The target was a mobilization protein from Veillonella.

Target sequence: MKVDSKSKRLNLRLTEDEIQFIESQANMCEMSVSEYIRRCSLNTEKIVIVDPKRLIAFLLGNIYQALSNNTALTKDDKKVISSELTKVVDTLNKTIMELK

Starting binder sequence: DRLSDRVRRVLRLIRDLLRADRYSLFTADELFEIVRALIGLARKLRDNDDDDDDDDDDDDGSGVVSMVEALARLVARYLAAAAAAAQ

Predicted starting complex, target first:
Amino acid sequence: MKVDSKSKRLNLRLTEDEIQFIESQANMCEMSVSEYIRRCSLNTEKIVIVDPKRLIAFLLGNIYQALSNNTALTKDDKKVISSELTKVVDTLNKTIMELK
Amino acid sequence: DRLSDRVRRVLRLIRDLLRADRYSLFTADELFEIVRALIGLARKLRDNDDDDDDDDDDDDGSGVVSMVEALARLVARYLAAAAAAAQ
Repeated sequence: MKVDSKSKRLNLRLTEDEIQFIESQANMCEMSVSEYIRRCSLNTEKIVIVDPKRLIAFLLGNIYQALSNNTALTKDDKKVISSELTKVVDTLNKTIMELK
Repeated sequence: DRLSDRVRRVLRLIRDLLRADRYSLFTADELFEIVRALIGLARKLRDNDDDDDDDDDDDDGSGVVSMVEALARLVARYLAAAAAAAQ
């Protein structure tokens, strides 16, 4: 009666980046991807996923370390990364302007 | 899978998170931390360029650093306003 095995399924289509992000988060919380998704969707607690600000800082730090450890980037690679970084900066600027 | 492609996709994910922030407003400390990380990345990209011919000054690298520094000034004004309101 109170012990409900999970008997229903939800199918999701995710991009490769979304899958990798979710898998990384679930691993850091020492749980399966399915359990991670279920807890984030059903819980009001946000200690594991729903702090996008800390996640953003974490991801930026990981990128910094990866760039620091890799000297093989071509000039074209650096241009592509700089273009994407510019887009992130522009988005953050718009977000801050809207907070006012 | 190339590092540049993976970095590009993660940066795009970060941009999407910034636009989809429905959970809370950023605190001043959180914004500052994000801006500091962005400055570090921009400078790292610039430093990695100097191993080449160096100094094609029409490169976008200088533009990104300038944009991030302008963003840092905006965040600093935000922090100053918050500090003034607290006093």

All structures and binding effects described here were predicted by computation, and none was measured.

The first round put serine in place of the binder's Val10 and isoleucine in place of Leu13, and predicted affinity was much higher. Both lay in the first helix. Serine kept valine's contact with target Ile63 but gave up Leu59, while isoleucine settled against target Ser24, Met28 and Leu59, the last of which leucine had only grazed. Better packing at position 13 may have helped, though the changes were not separated. This variant became the incumbent, the design on which further changes were made.

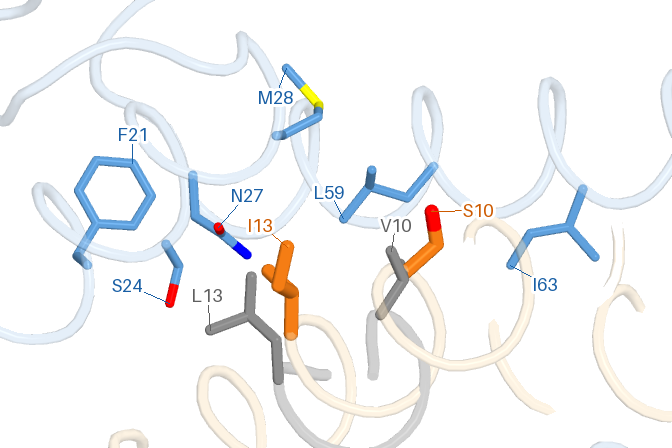
Serine in place of Val10 and isoleucine in place of Leu13, with old side chains in gray, new ones in orange and target residues, including Ser24, Met28, Leu59 and Ile63, in blue. Throughout, dashed lines are the polar contacts of just the one model drawn; the text goes by what most predictions agree on, which may be fewer bonds.

Glutamate in place of Asp29 and leucine in place of Val75 brought a predicted gain. Position 29, in the second helix, had no lasting target contact in either form. In the third helix, leucine met target Ile96 as valine had, and binder Leu71 gained contacts with target Leu92 and Ile96, suggesting a closer fit of that helix. Both changes were kept.

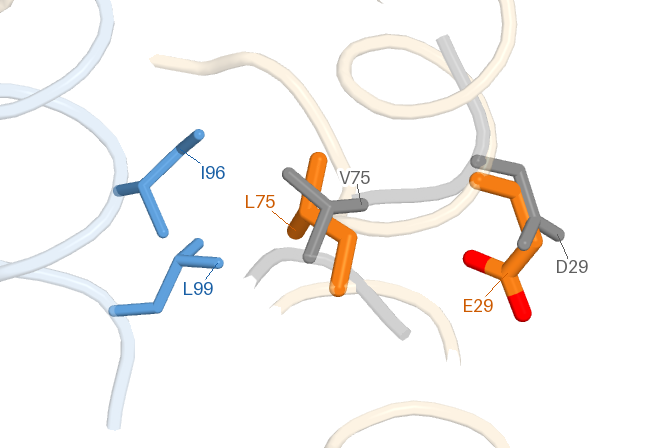
Leucine in place of Val75 and glutamate in place of Asp29, with target Ile96 and Leu99.

With lysine in place of Arg9 and glycine in place of Ala42, the design was a poorer predicted binder than the incumbent. Neither residue at position 9 engaged the target steadily, and position 42 still only brushed target Leu85. The contacts did not explain the result, although flexible glycine may have destabilized the second helix.

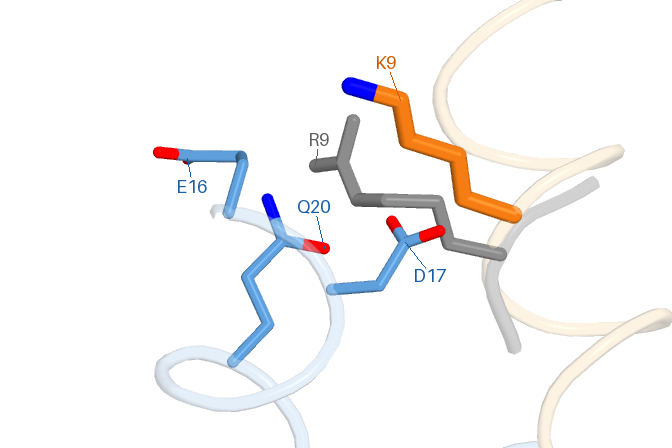
Lysine in place of Arg9, with target Glu16, Asp17 and Gln20.

The fourth round tried leucine in place of Asp53 and isoleucine in place of Leu75, and predicted affinity was lower. Loop position 53 stayed unengaged, and isoleucine still touched target Ile96. However, binder Leu31 lost that same partner, and binder Leu18 lost its backbone hydrogen bond to target Thr95. Isoleucine branches nearer the backbone, which perhaps disturbed the surrounding packing.

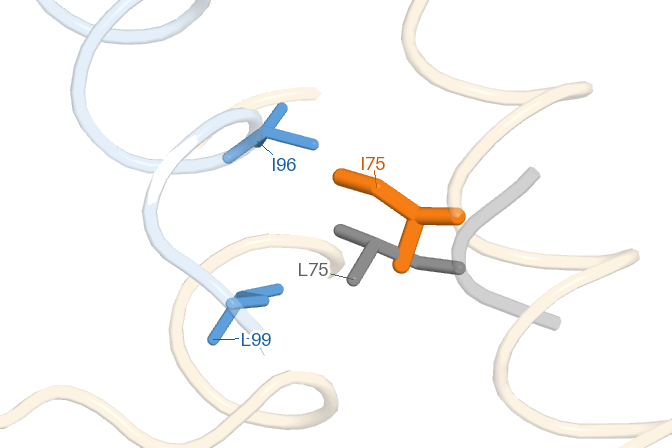
Isoleucine in place of Leu75, with target Ile96 and Leu99.

Isoleucine in place of Arg6, made alone, gave a predicted loss. Neither side chain held a stable target contact from this first-helix position, so the effect was presumably indirect. Packing around target Leu92 shifted from binder Val35 to Ile34 and Leu38, and the same contacts of binder Leu18 and Leu31 disappeared again.

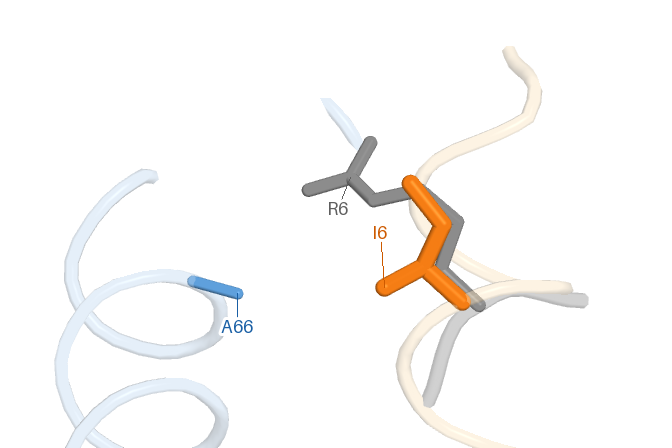
Isoleucine in place of Arg6, with target Ala66.

Next came glutamate in place of Lys44, for which predicted affinity was much lower. From the second helix, lysine had lain against target Tyr64, Leu67 and Ser68. Glutamate hydrogen-bonded to Tyr64 but no longer reached Ser68. The site appeared to prefer lysine's longer chain or its positive charge, and a new hydrogen bond did not compensate.

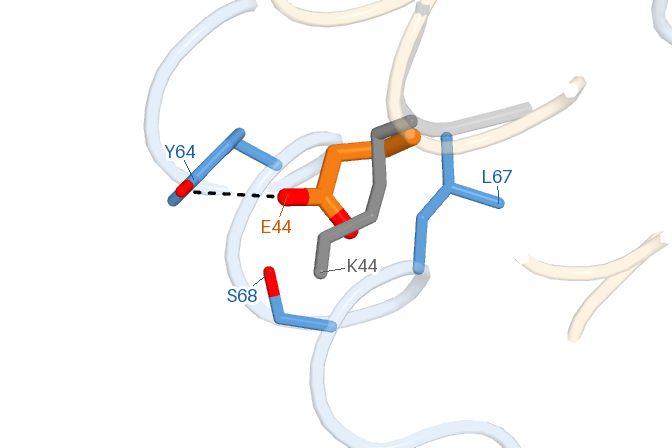
Glutamate in place of Lys44, with target Tyr64, Leu67 and Ser68.

Arginine in place of Leu74 left predicted affinity essentially unchanged. This third-helix position traded target Ile96 for Met97, while binder Arg9 and Ser10 gained hydrogen bonds to target Gln20. These differences may have offset one another, and the incumbent was retained.

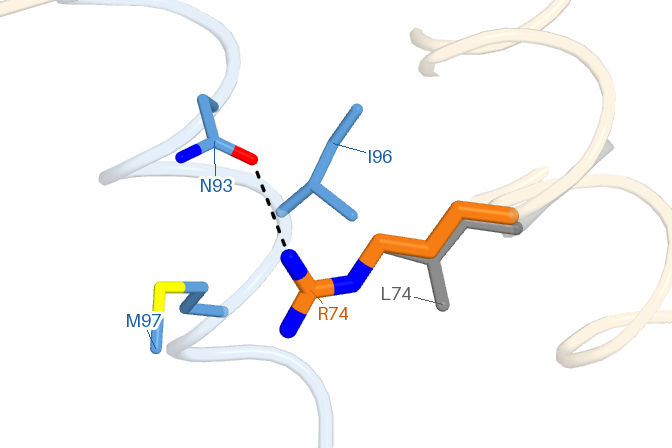
Arginine in place of Leu74, with target Asn93, Ile96 and Met97.

The eighth round combined tyrosine in place of Arg15 with aspartate in place of Asn48, producing a poorer predicted binder. Tyrosine preserved the first helix's packing against target Lys87 and Thr91 but lacked arginine's hydrogen bond to Thr91. In the loop after the second helix, aspartate lost the bond to the backbone of target Leu67. Either loss could have mattered.

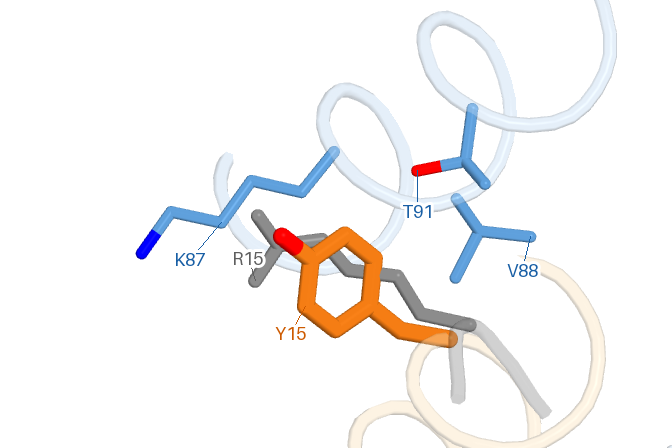
Tyrosine in place of Arg15, with target Lys87, Val88 and Thr91.

Phenylalanine in place of Val68 made the design a better predicted binder. Valine had reached only target Val89 from the third helix, whereas the aromatic ring spanned Leu85, Val88, Val89 and Leu92. As the sole change, it could take the credit, probably for covering this hydrophobic patch more fully. It was carried forward.

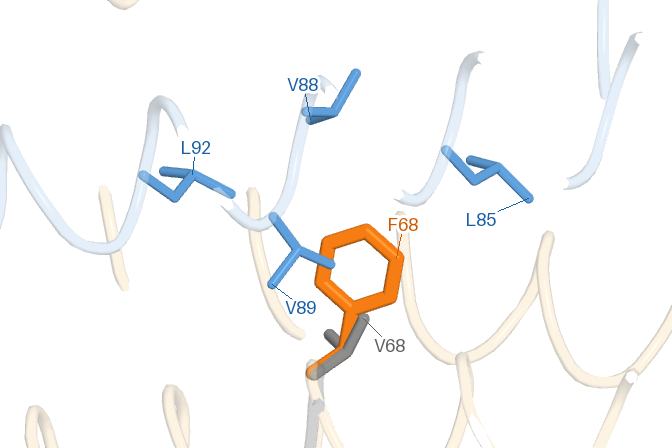
Phenylalanine in place of Val68, with target Leu85, Val88, Val89 and Leu92.

Aspartate in place of Asn48 returned alongside threonine in place of Met67, with a large predicted loss. In the incumbent, asparagine bonded to the backbones of target Leu67 and Asn70 and touched Thr71 and Leu73. Aspartate, whose charged side chain cannot donate hydrogen bonds, kept only a backbone bond to target Lys78. Threonine bonded to target Thr86 and touched Leu85 instead of Val89, while its third-helix neighbours Phe68 and Leu71 both lost target Leu92.

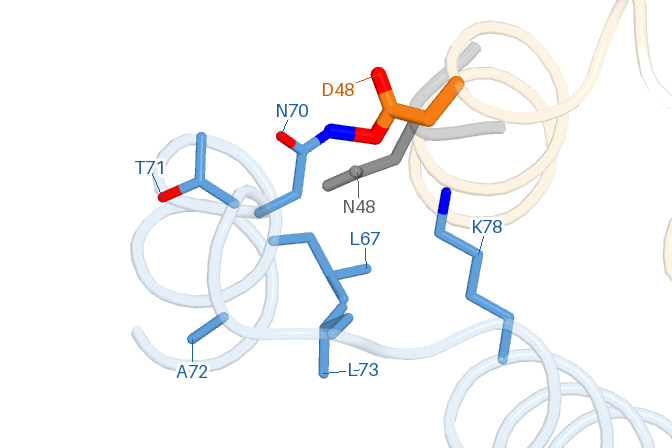
Aspartate in place of Asn48, with target Leu67, Asn70, Thr71, Leu73 and Lys78.

The eleventh round introduced phenylalanine in place of Leu41, asparagine in place of Leu71 and arginine in place of Tyr78. Predicted affinity was much lower. Phenylalanine broadened the second helix's contacts, and position 78 moved from target Leu99 and Lys100 to Asn93 and Met97. Binder Leu71 had rested among target Val89, Leu92, Asn93 and Ile96, but asparagine scarcely reached Val89. A polar group at this mostly hydrophobic site was a plausible, though unisolated, cause.

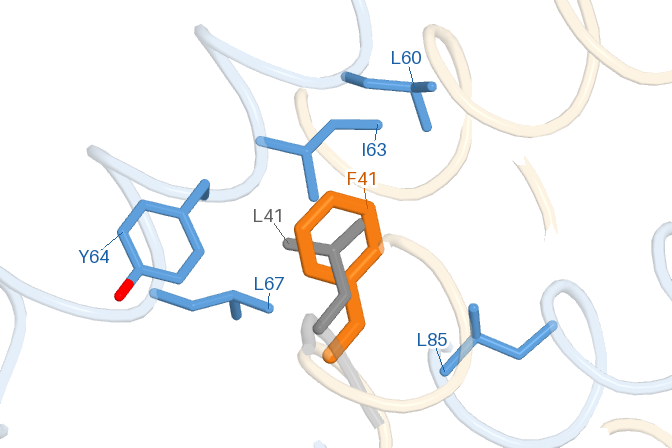
Phenylalanine in place of Leu41, with target Leu60, Ile63, Tyr64, Leu67 and Leu85.

Phenylalanine in place of Arg9, together with arginine in place of Leu75, yielded a far poorer predicted binder. Position 9 lost its contact with target Gln20, and position 75 lost target Ile96. Each new side chain seemed mismatched, one a nonpolar ring near a polar partner and the other a charge near a hydrophobic one.

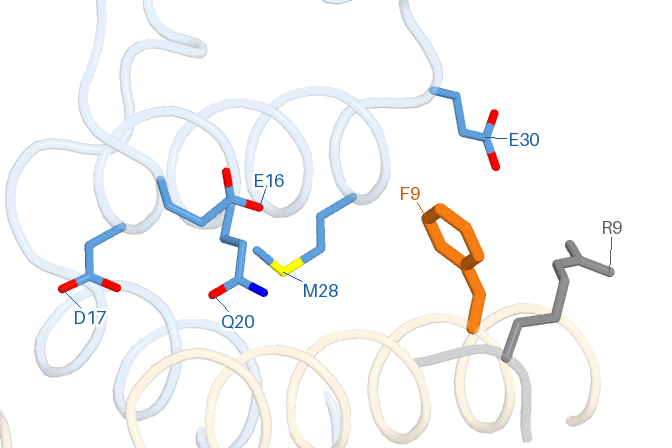
Phenylalanine in place of Arg9, with target Glu16, Asp17 and Gln20.

Glutamine in place of Ser10, arginine in place of Leu18 and leucine in place of Phe26 together caused a large predicted loss. The variant could not be placed reliably on the target, so its contacts were unknown. In the incumbent, Ser10 touched target Ile63, Leu18 bridged target Ile56 and Leu92, and loop residue Phe26 covered target Pro52, Lys53 and Ile56. Burying a charge at position 18 may have been especially costly.

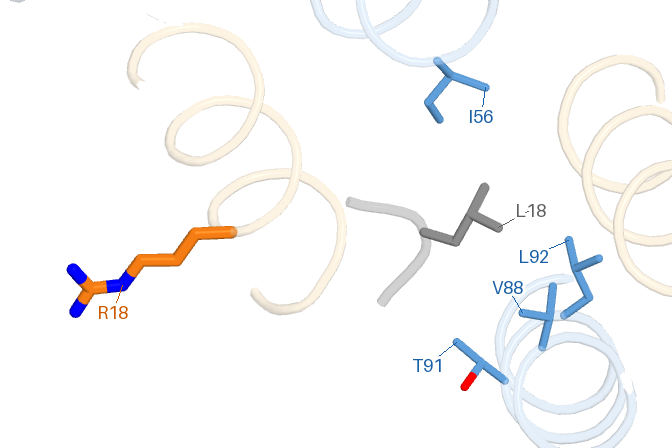
Arginine in place of Leu18, overlaid on the incumbent's pose, with target Ile56, Val88, Thr91 and Leu92.

In the fourteenth round, with isoleucine in place of Arg19 and valine in place of Phe68, predicted affinity was lower. Isoleucine made firmer contact with target Thr91 from the first loop, but position 68 shrank back to touching only target Val89. This agreed with the earlier evidence for the ring, although isoleucine's share was unknown.

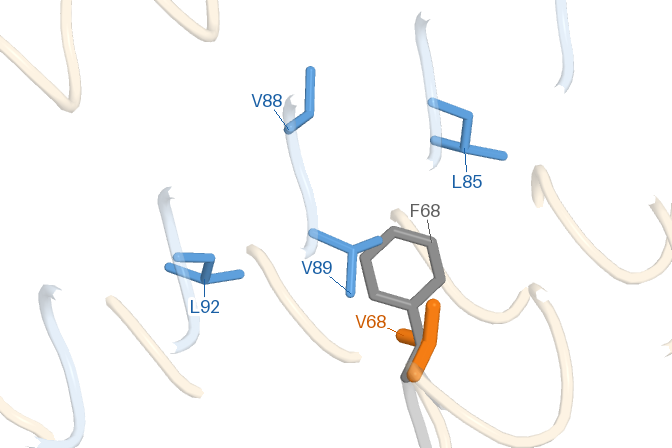
Valine in place of Phe68, with target Leu85, Val88, Val89 and Leu92.

A variant with glutamine in place of Arg9, alanine in place of Leu18 and methionine in place of Leu71 was a much poorer predicted binder. No dependable bound arrangement emerged, leaving only the old contacts to reason from. Alanine was probably too short to bridge target Ile56 and Leu92, but disturbed contacts at binder positions 9 and 71 could also have contributed.

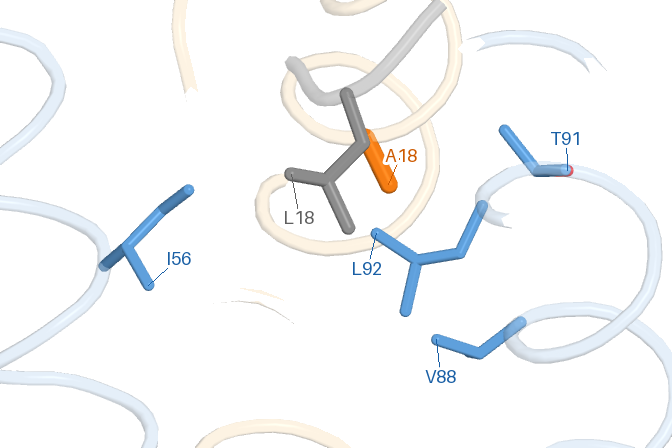
Alanine in place of Leu18, overlaid on the incumbent's pose, with target Ile56, Val88, Thr91 and Leu92.

Pairing valine in place of Leu11 with glutamate in place of Lys44 led to a large predicted loss. The shorter valine kept target Glu84 and Leu85 but lost Ile63, and glutamate retained only target Leu67. Because the same glutamate had been very unfavorable alone, the cost of valine could not be judged.

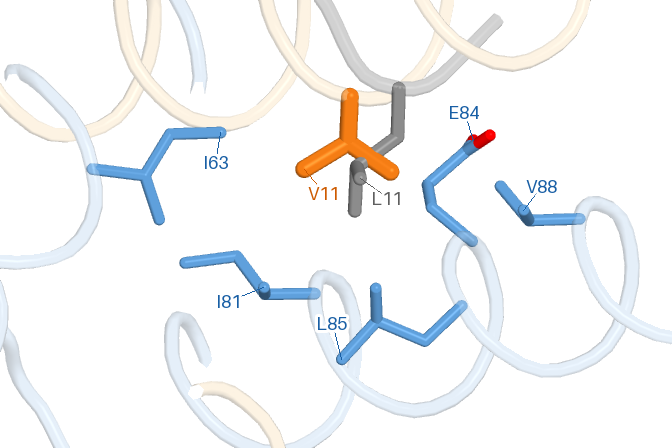
Valine in place of Leu11, with target Ile63, Glu84 and Leu85.

The seventeenth round put isoleucine in place of Arg8, glycine in place of Asn48 and tyrosine in place of Phe68; predicted affinity was far lower. Isoleucine added a contact with target Ile81, but glycine kept only the backbone bond to target Lys78, and tyrosine made no persistent target contact. Its hydroxyl may have been hard to bury in the hydrophobic patch, though the loop's lost contacts offered another explanation.

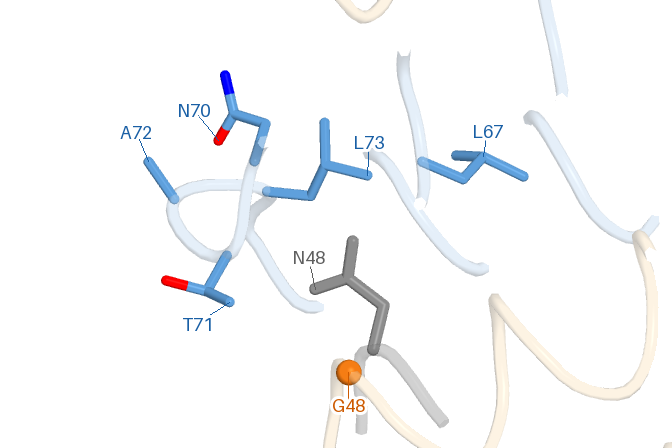
Glycine in place of Asn48, with target Leu67, Asn70, Thr71 and Leu73.

Isoleucine in place of Asn48, glutamate in place of Ala76 and arginine in place of Ala85 gave a predicted gain. Isoleucine exchanged asparagine's side-chain hydrogen bonds for packing against target Leu67, Ala72 and Leu73, while preserving the backbone bond to Lys78. Binder Leu41 also gained target Leu67. The two third-helix changes made no regular target contact, so nonpolar packing at position 48 was the likeliest explanation, though untested alone. All three entered the incumbent.

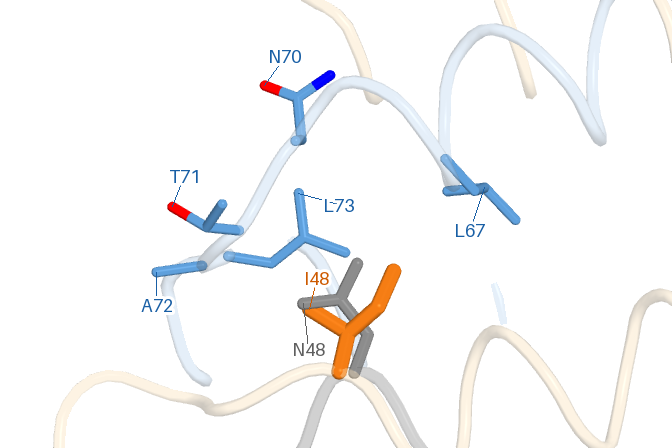
Isoleucine in place of Asn48, with target Leu67, Ala72 and Leu73.

With glutamine in place of Gly63, glutamate in place of Met67 and glutamate in place of Arg77, predicted affinity stayed about the same. Of these third-helix positions, 63 and 77 remained unengaged, and 67 still touched target Val89, presumably through glutamate's methylene groups. Binder Arg15 lost a salt bridge to target Glu84. The changes were not adopted.

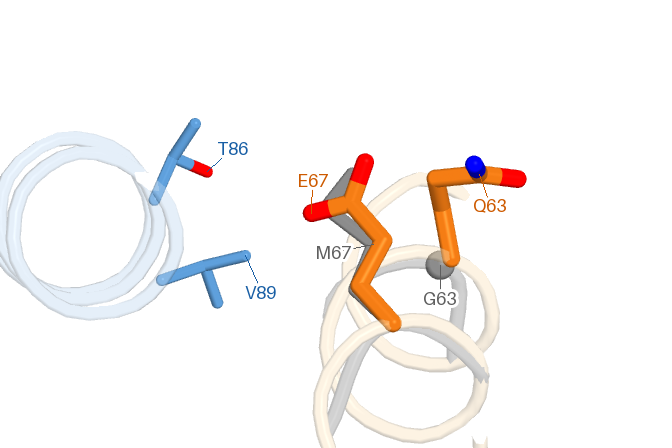
Glutamate in place of Met67 and glutamine in place of Gly63, with target Thr86 and Val89.

The best design overall came from the eighteenth round and was a far better predicted binder than the start. It carried Ser10, Ile13, Glu29, Ile48, Phe68, Leu75, Glu76 and Arg85, and its interface was modelled with confidence.

Final binder sequence: DRLSDRVRRSLRIIRDLLRADRYSLFTAEELFEIVRALIGLARKLRDIDDDDDDDDDDDDGSGVVSMFEALARLLERYLAAAAARAQ

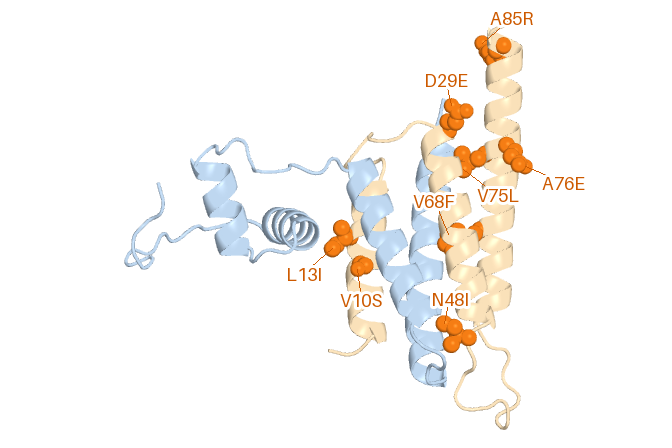
The whole final complex, with the target in pale blue, the binder in pale orange and side chains that differ from the start as orange spheres.

Taken together, the predictions favored broad nonpolar coverage of the target's helical surfaces from Ile56 to Leu67 and from Ile81 to Leu99. On the binder, this came largely from Leu11, Ile13, Ile14 and Leu18 in the first helix, Phe26 in the following loop, Leu38, Leu41 and Leu45 in the second helix, and Phe68, Leu71 and Leu75 in the third. Salt bridges to target Lys53, Asp77 and Glu84 supplemented the packing.

The clearest preferences, each isolated by a single change, were for phenylalanine over valine at binder position 68, lysine over glutamate at 44 and, without an evident contact, arginine over isoleucine at 6. Combined changes pointed more tentatively to leucine at 18, 71 and 75, serine at 10 with isoleucine at 13, and isoleucine or else asparagine at 48. With the same caution, the predictions favored avoiding aspartate or glycine at 48, tyrosine at 68, a very small side chain at 18, and polar or charged groups at 18, 71 and 75.